# Shaping a minibinder for a cupin domain

The target is the (S)-ureidoglycine aminohydrolase cupin domain-containing protein from Paraburkholderia atlantica, possibly just one domain of it. The binder is a helical protein of 83 residues.

Target sequence: MKVQQIKQSIALQGLEDWSTAGLARTPEIRVSEPGIYRRSVRQSEVMHFLSGRGRFTPDGEDAIHFTGGDTLFFEAHTEGTWEVEETMRKVYVIF

Starting binder: NELKKEFFNLAEKGIEELKKRGEKEAVKDLEEILKKAKEKFKEGKTKEALKFVIKKRAKMPPSSVLGQEVFLKLIFTLAGMIQ

Folding the sequences together gives this model.
């Protein structure tokens, strides 16, 4: 299983709440407009969607549909296609 | 070391707040996370601690908003430690 998802119907607060929650490092934010994007994730990655809607289809696997509030966990060497339907804003850490 | 200190501070504050809200299952999970993390940090296996928190959060009801927030922040702190 290359990608795990945690569904959460309510997205966490924005960056200011994130930074005041005791994190020593503010996670990076990425914004992606609607579109189809090929993605190769060589390292492990965790991301949390602040807003947006779409799907990520790992190569050879079923599509994973996401919305704001969801968290995705990628194992190293995950390849797939993003289909962004609504501008997505996410915080992420590559590790 | 700063991220490790923040991890424990966040976890300890999370236990306190979750107890105030009566979130007994989340408190038990967080106490297990603290034990697991301390063990794994000594072994240099922070990624195993991260996977443990991910597993616990995945089973948490979405309606446990505070628990979901605390565990998510712990996950990102652990990921930053591995980075």
């Amino acid at each position: 299983m290359k990608v795990q998802q945690i569904k959460q119907s309510i997205a966490l607060q924005g960056l200011e709440d994130w930074s005041t929650a005791g994190l020593a490092r503010t996670p990076e934010i990425r914004v992606s407009e609607p579109g189809i994007y090929r993605r190769s994730v060589r390292q492990s990655e965790v991301m949390h969607f602040l807003s947006g809607r779409g799907r990520f289809t790992p190569d050879g696997e079923d599509a994973i549909h996401f919305t704001g509030g969801d968290t995705l966990f990628f194992e190293a060497h995950t390849e797939g296609t993003w289909e962004v339907e609504e501008t997505m804003r996410k915080v992420y850490v590559i590790f | 070391n700063e991220l490790k200190k923040e991890f424990f501070n966040l976890a300890e504050k999370g236990i306190e707040e979750l107890k105030k809200r009566g979130e007994k299952e989340a408190v038990k999970d967080l106490e297990e996370i603290l034990k697991k993390a301390k063990e794994k940090f000594k072994e240099g296996k922070t990624k195993e601690a991260l996977k443990f928190v991910i597993k616990k959060r995945a089973k948490m009801p979405p309606s446990s908003v505070l628990g979901q927030e605390v565990f998510l922040k712990l996950i990102f702190t652990l990921a930053g430690m591995i980075q």

The site is a largely hydrophobic stretch of the target's strands, including Ile6, Val46, Phe73, Val93 and Phe95, bordered by loops and a helical Trp18. The binder covers it with helices 3 and 4, while helix 1 reaches the loop around target Ala24.

All structures and binding effects here are computational predictions, with no experimental measurements behind them. Each design mutates the best one so far, called the template.

## Design 1: Arg57Phe/Thr77Ile

For the Arg57Phe/Thr77Ile variant, the predicted strength of binding grows. In helix 3, Arg57 lay against target Ile6 and hydrogen-bonded to Thr71. Phenylalanine gives up that bond but lays its ring across Ile6, Gln8 and Thr71. In helix 4, Ile77 settles against target Leu23, which threonine only grazed.

The binder also gains backbone hydrogen bonds, from Glu6 to target Ala24 and from Pro62 to target Ser9, while Lys47 loses its bond to target Ser44. Added nonpolar contact plausibly helps, though neither mutation can claim the credit alone. Both enter the template.

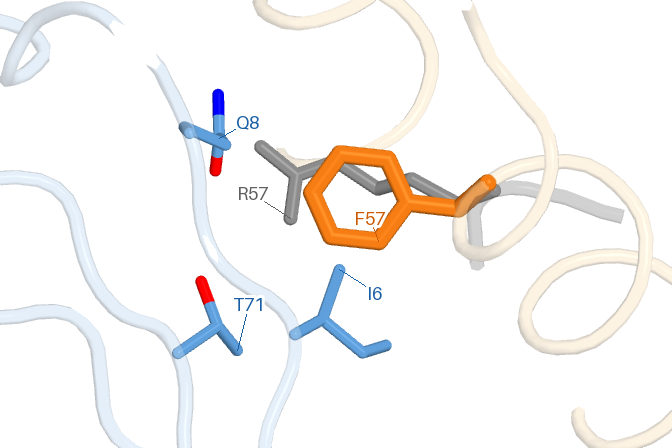
Arg57Phe beside target Ile6, Gln8 and Thr71, with the old side chain gray, the new one orange and target residues blue. Throughout, dashed lines are the polar contacts of just the one model drawn; the text counts only contacts that most of the models share.

## Design 2: Ile54Tyr/Leu72Glu

This variant's modelled grip on the target is far looser than before, and it has no reliable placement. Ile54 in helix 3 rested on target Phe73, and Leu72 in helix 4 sat among target Leu12, Trp18, His48 and Thr71. Burying a glutamate there would mean stripping water from a charge, a likely cost, and tyrosine may crowd Phe73. The template stays.

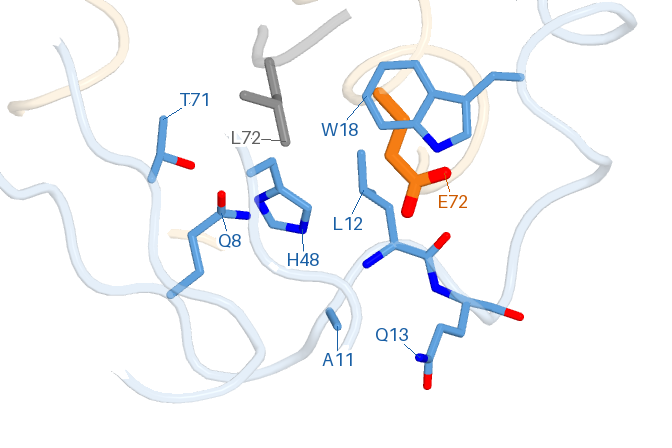
Leu72Glu, laid onto the earlier design's pose, near target Leu12, Trp18, His48 and Thr71.

## Design 3: Glu6Trp/Phe57Ile

The Glu6Trp/Phe57Ile variant is predicted to bind much less avidly than the template. Glu6 in helix 1 followed the target loop from Gly22 to Ala24, whereas tryptophan meets only Gly22 and loses the backbone hydrogen bond. Ile57 keeps target Ile6 but misses Gln8 and Thr71. Both sites lose contact, so either could be responsible.

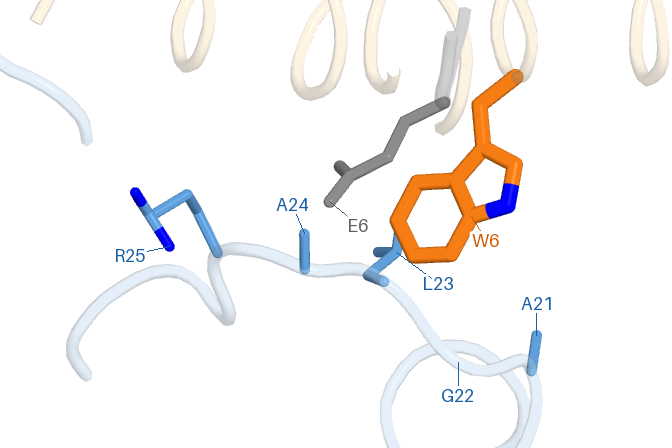
Glu6Trp beside target Gly22, Leu23 and Ala24.

## Design 4: Phe76Leu

With Phe76Leu, the computed strength of binding shrinks sharply. Phe76, in helix 4, fills a pocket lined by target Trp18, Pro27, Val46, Met47, His48, Val91, Tyr92 and Val93. Leucine only brushes parts of this lining, and the binder's Leu72 loses touch with target Trp18. Being hydrophobic is apparently not enough: the pocket seems to need the ring's reach and flat shape.

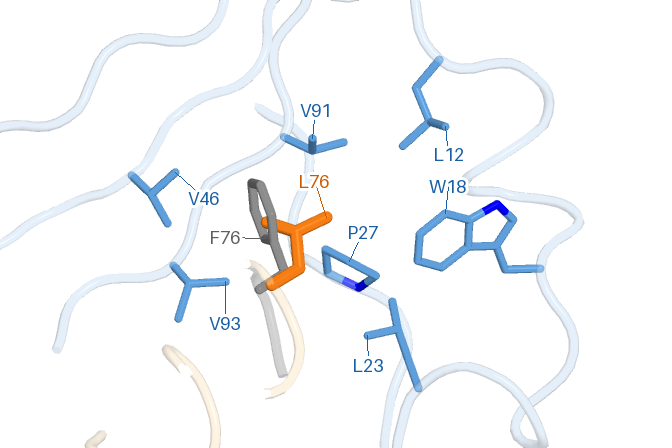
Phe76Leu among target Trp18, Pro27, Val46, Val91 and Val93.

## Design 5: Glu6Phe/Gln68Asp

The predicted grip of Glu6Phe/Gln68Asp is much looser than the template's. Phe6 meets target Ser19 instead of the Gly22 to Ala24 loop. In helix 4, the shorter Asp68 scarcely reaches target Gln8, where glutamine rested. The whole binder shifts, pulling Phe57 off target Gln8 and Thr71. New contacts with target Leu23, Phe73 and Phe95 do not appear to compensate.

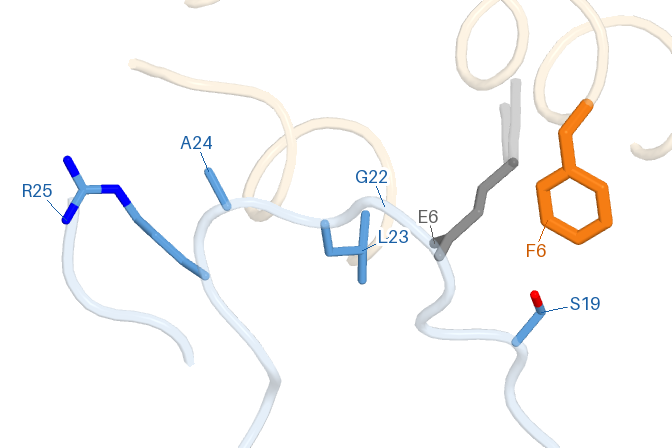
Glu6Phe near target Ser19, Gly22, Leu23 and Ala24.

## Design 6: Ala79Leu

Ala79Leu is expected to bind far less avidly than the template, and the model cannot place it with confidence. Ala79 holds helix 4 close against target Val93 and Phe95. Its methyl group probably uses all the available room, so leucine would push the helix away from the strand.

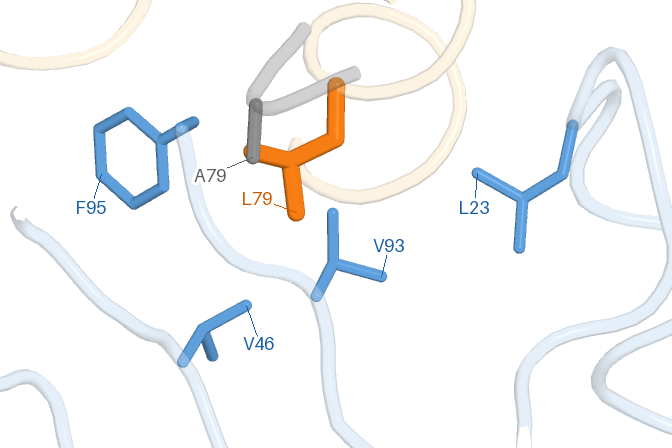
Ala79Leu beside target Val46, Val93 and Phe95.

## Design 7: Phe57Leu/Glu69Tyr

For Phe57Leu/Glu69Tyr, predicted binding strength falls steeply. Leu57 makes only glancing contact with target Ile6, leaving the rest of the ring's patch uncovered. In helix 4, Glu69 lay along target Leu12 and Leu15, while tyrosine instead hydrogen-bonds to target Asp17. The binder's Glu6 also lets go of target Leu23 and Ala24. The new bond seems a poor exchange for the lost packing.

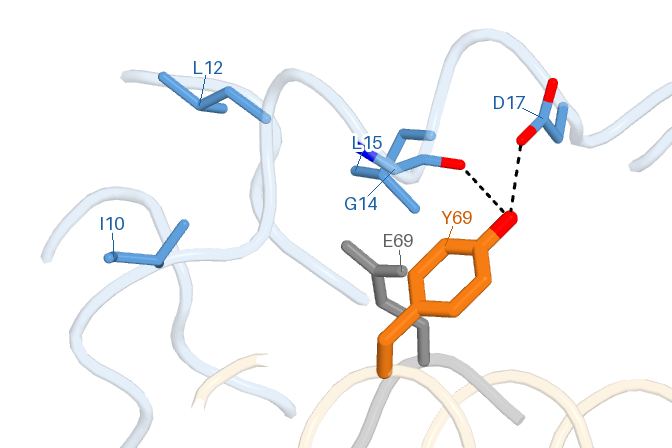
Glu69Tyr near target Leu12, Leu15 and Asp17.

## Design 8: Leu10Phe/Gln68Tyr

This variant's computed grip is looser than before. Leu10 in helix 1 just skimmed target Ala21, and phenylalanine finds no lasting partner. Tyr68 keeps target Gln8, adds Leu12 and hydrogen-bonds to the backbone of Gly69. However, the binder's Phe57 loses target Gln8 and Thr71, and its Glu69 loses target Leu12. Tyrosine may be gaining contacts at its neighbors' expense.

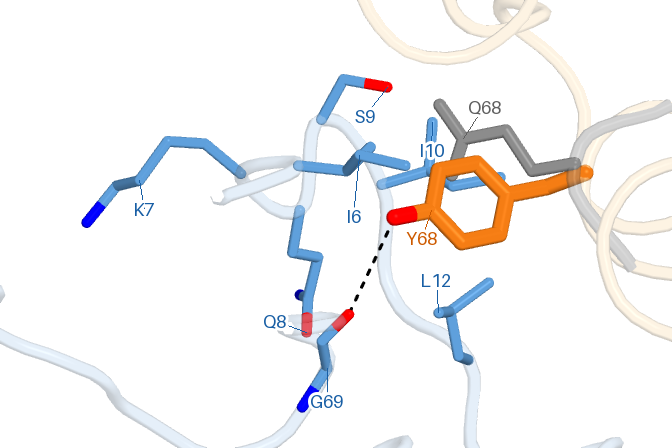
Gln68Tyr beside target Gln8, Leu12 and Gly69.

## Design 9: Glu69Ile/Leu72Lys

Glu69Ile/Leu72Lys is predicted to bind far less avidly than the template, with no dependable binding position. Both original residues touched target Leu12, and Leu72 also met Trp18 and His48. Charges of either sign at position 72 have now accompanied a collapse. That suggests a need for a nonpolar side chain, although each came with a second mutation.

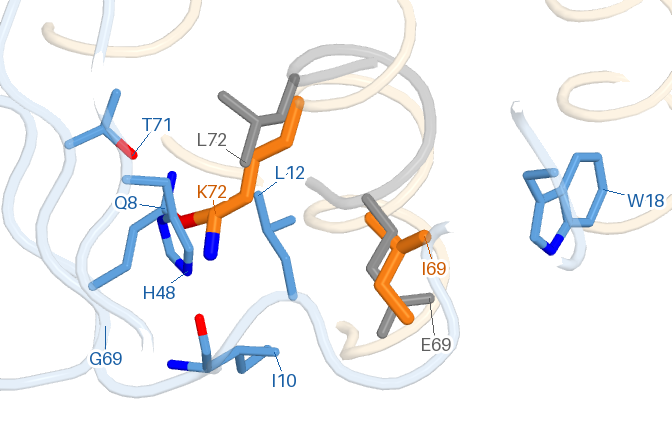
Glu69Ile/Leu72Lys near target Leu12, Trp18, His48 and Thr71.

## Design 10: Ile82Val

For the Ile82Val variant, the modelled strength of binding shrinks. This residue, at the end of helix 4, touches target Phe95 both before and after, so the contacts alone do not explain the drop. Valine is a carbon smaller and may cover the ring less fully.

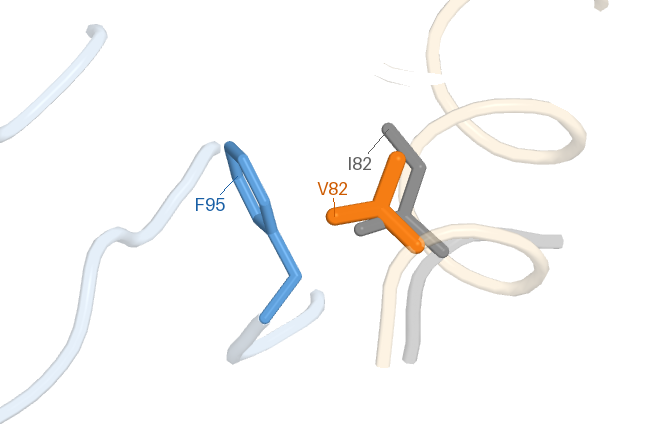
Ile82Val beside target Phe95.

## Design 11: Ala58Leu/Phe76Val

The predicted grip of Ala58Leu/Phe76Val is far looser, and no trustworthy arrangement emerges. Ala58 in helix 3 sat against target Ile6, where leucine may not fit. Valine is even smaller than the leucine already tried at position 76, so an underfilled pocket could account for the result by itself.

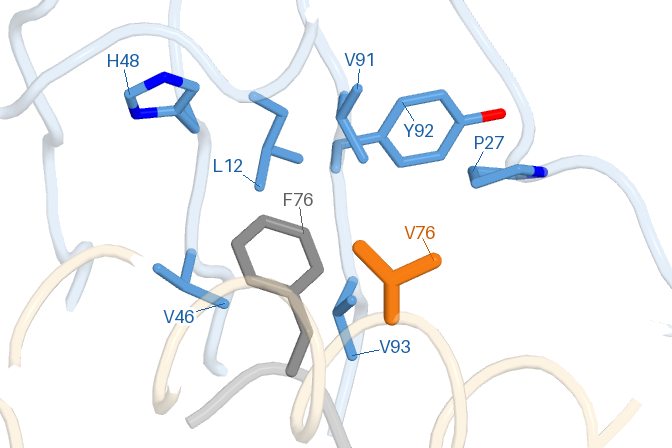
Phe76Val among target Pro27, Val46, His48, Val91 and Val93.

## Design 12: Leu50Val/Phe57Glu

Leu50Val/Phe57Glu is expected to bind much less avidly than the template. Val50, in helix 3, preserves the contact with target Phe95. Glu57 retains only target Ile6, bringing a charge beside that nonpolar side chain. The binder's Ala58 loses target Ile6 and its Pro62 loses the bond to target Ser9. A new salt bridge from binder Lys51 to target Glu75 does not rescue the design.

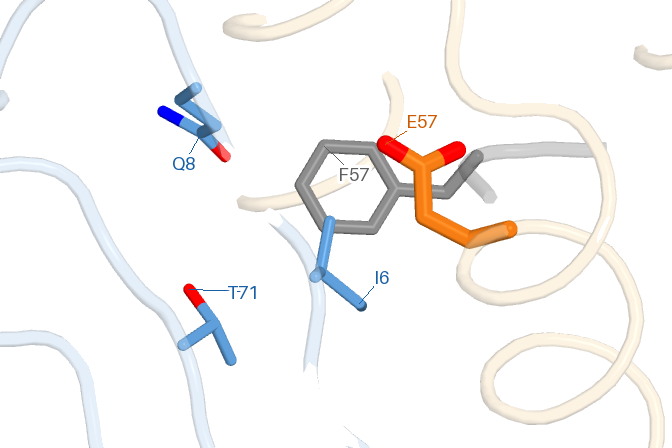
Phe57Glu beside target Ile6, Gln8 and Thr71.

## Design 13: Phe76Trp/Ile82Leu

With Phe76Trp/Ile82Leu, computed binding strength drops a long way. Leu82 still meets target Phe95. Trp76 keeps much of the pocket but loses target Met47 and His48. Elsewhere, the binder's Glu6 leaves target Ala24 and its Phe57 leaves target Thr71. The larger ring may sit differently and disturb the wider interface, though this pair does not isolate its effect.

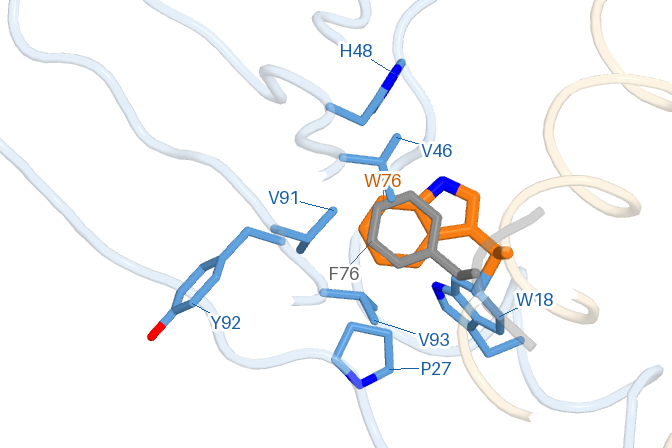
Phe76Trp among target Trp18, Pro27, Val46, His48 and Val93.

## Design 14: Ala49Ile/Ile82Leu

This variant's predicted grip is tighter than before. Position 49 in helix 3 makes no sustained target contact as either residue, and Leu82 touches target Phe95 just as isoleucine did. The contacts leave the gain unexplained. Leucine might suit the helix better, or Ile49 might firm up the binder's fold. The result does point to Trp76 as the likelier problem in design 13. Both mutations join the template.

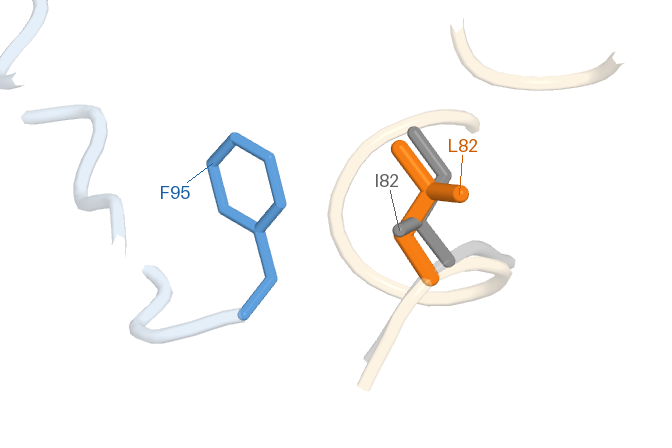
Ile82Leu beside target Phe95.

## Design 15: Glu6Asp

Glu6Asp is predicted to bind about as well as the template. Aspartate keeps the negative charge, the contacts with target Leu23 and Ala24, and the hydrogen bond to the Ala24 backbone. The binder's Gln83 loses its bond to target Arg25 at no evident cost. The template retains Glu6.

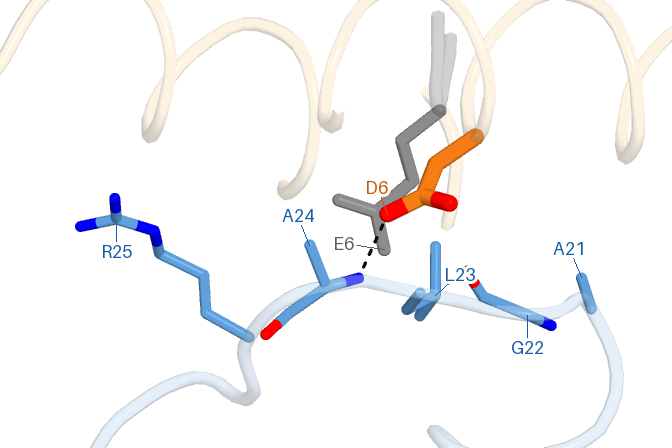
Glu6Asp beside target Leu23, Ala24 and Arg25.

## Design 16: Glu6Lys/Phe57Glu

For Glu6Lys/Phe57Glu, the predicted strength of binding shrinks greatly. Lys6 loses its hold on the target loop. Glu57 touches target Ile6 and hydrogen-bonds to Gln8, but misses Thr71. The binder moves, breaking contacts from its Ala58, Lys73 and Ile77 to target Ile6, Trp18 and Leu23, respectively. Every replacement of Phe57 has fared badly, though always alongside another mutation.

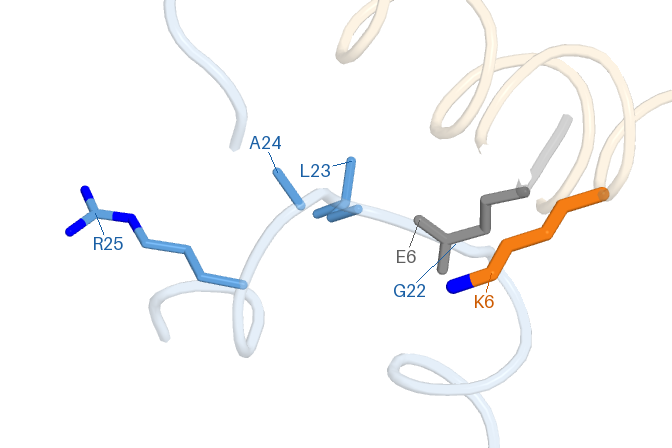
Glu6Lys near target Leu23, Ala24 and Arg25.

## Design 17: Leu10Arg

The modelled grip of Leu10Arg is about the same as before. Where leucine skimmed target Ala21, the longer arginine reaches target Trp18. The binder also gains contacts with target Leu23 and Arg25, while Glu6 loses its contact and hydrogen bond with Ala24. These changes may simply balance, and the template keeps Leu10.

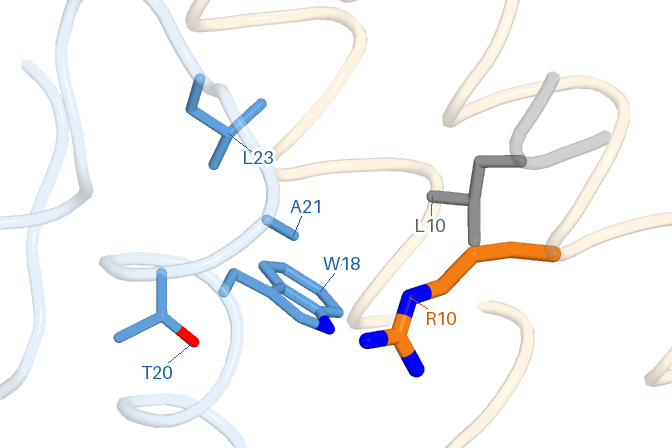
Leu10Arg near target Trp18, Ala21 and Leu23.

## Design 18: Gly80Leu

Gly80Leu is expected to bind more avidly than the template. Lacking a side chain, Gly80 in helix 4 hardly met target Val93. Leucine reaches target Trp18, Arg25, Thr26 and Val93, apparently filling a vacant space, and it also favors helices more than glycine does. The binder's Ile77 trades target Leu23 for Trp18. Glu6 again loses its bond to target Ala24, which suggests that bond is dispensable. Leu80 is kept.

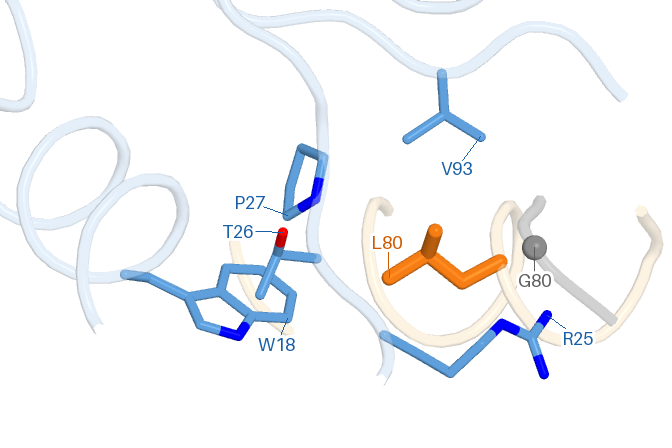
Gly80Leu among target Trp18, Arg25, Thr26 and Val93.

## What this target wants from a binder

The best design overall is design 18, carrying Ala49Ile/Arg57Phe/Thr77Ile/Gly80Leu/Ile82Leu. Its interface is modelled with confidence, and its predicted binding is far stronger than the starting binder's.

Final binder: NELKKEFFNLAEKGIEELKKRGEKEAVKDLEEILKKAKEKFKEGKTKEILKFVIKKFAKMPPSSVLGQEVFLKLIFILALMLQ

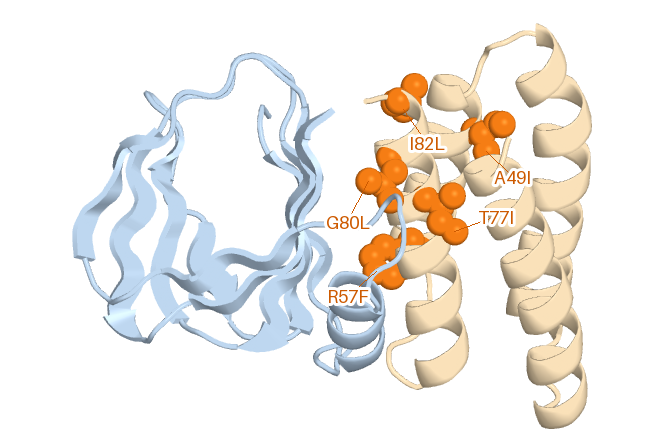
The final complex, with the target pale blue, the binder pale orange and side chains that differ from the start shown as orange spheres.

The predictions favor a closely fitted hydrophobic face on helix 4. At its center, Phe76 fills the pocket between target Trp18, Val46, His48 and Val93, and neither smaller nor larger replacements fare well. Position 79 favors a small alanine against target Val93 and Phe95, while neighboring position 80 has room for leucine. Leu72 covers target Leu12 and His48, Ile77 meets target Trp18, and position 82 favors leucine or isoleucine over valine against target Phe95.

On helix 3, the evidence comes from paired mutations. It favors Phe57 across target Ile6, Gln8 and Thr71, flanked by nonpolar Leu50, Ile54 and Ala58. Helix 1 appears more peripheral, tolerating Asp6 or Arg10, although designs with an aromatic or lysine at position 6 do poorly.

The predictions argue against bulk at position 79, resizing Phe76, charges at positions 57 and 72, and giving up well-fitted packing for an extra hydrogen bond or salt bridge.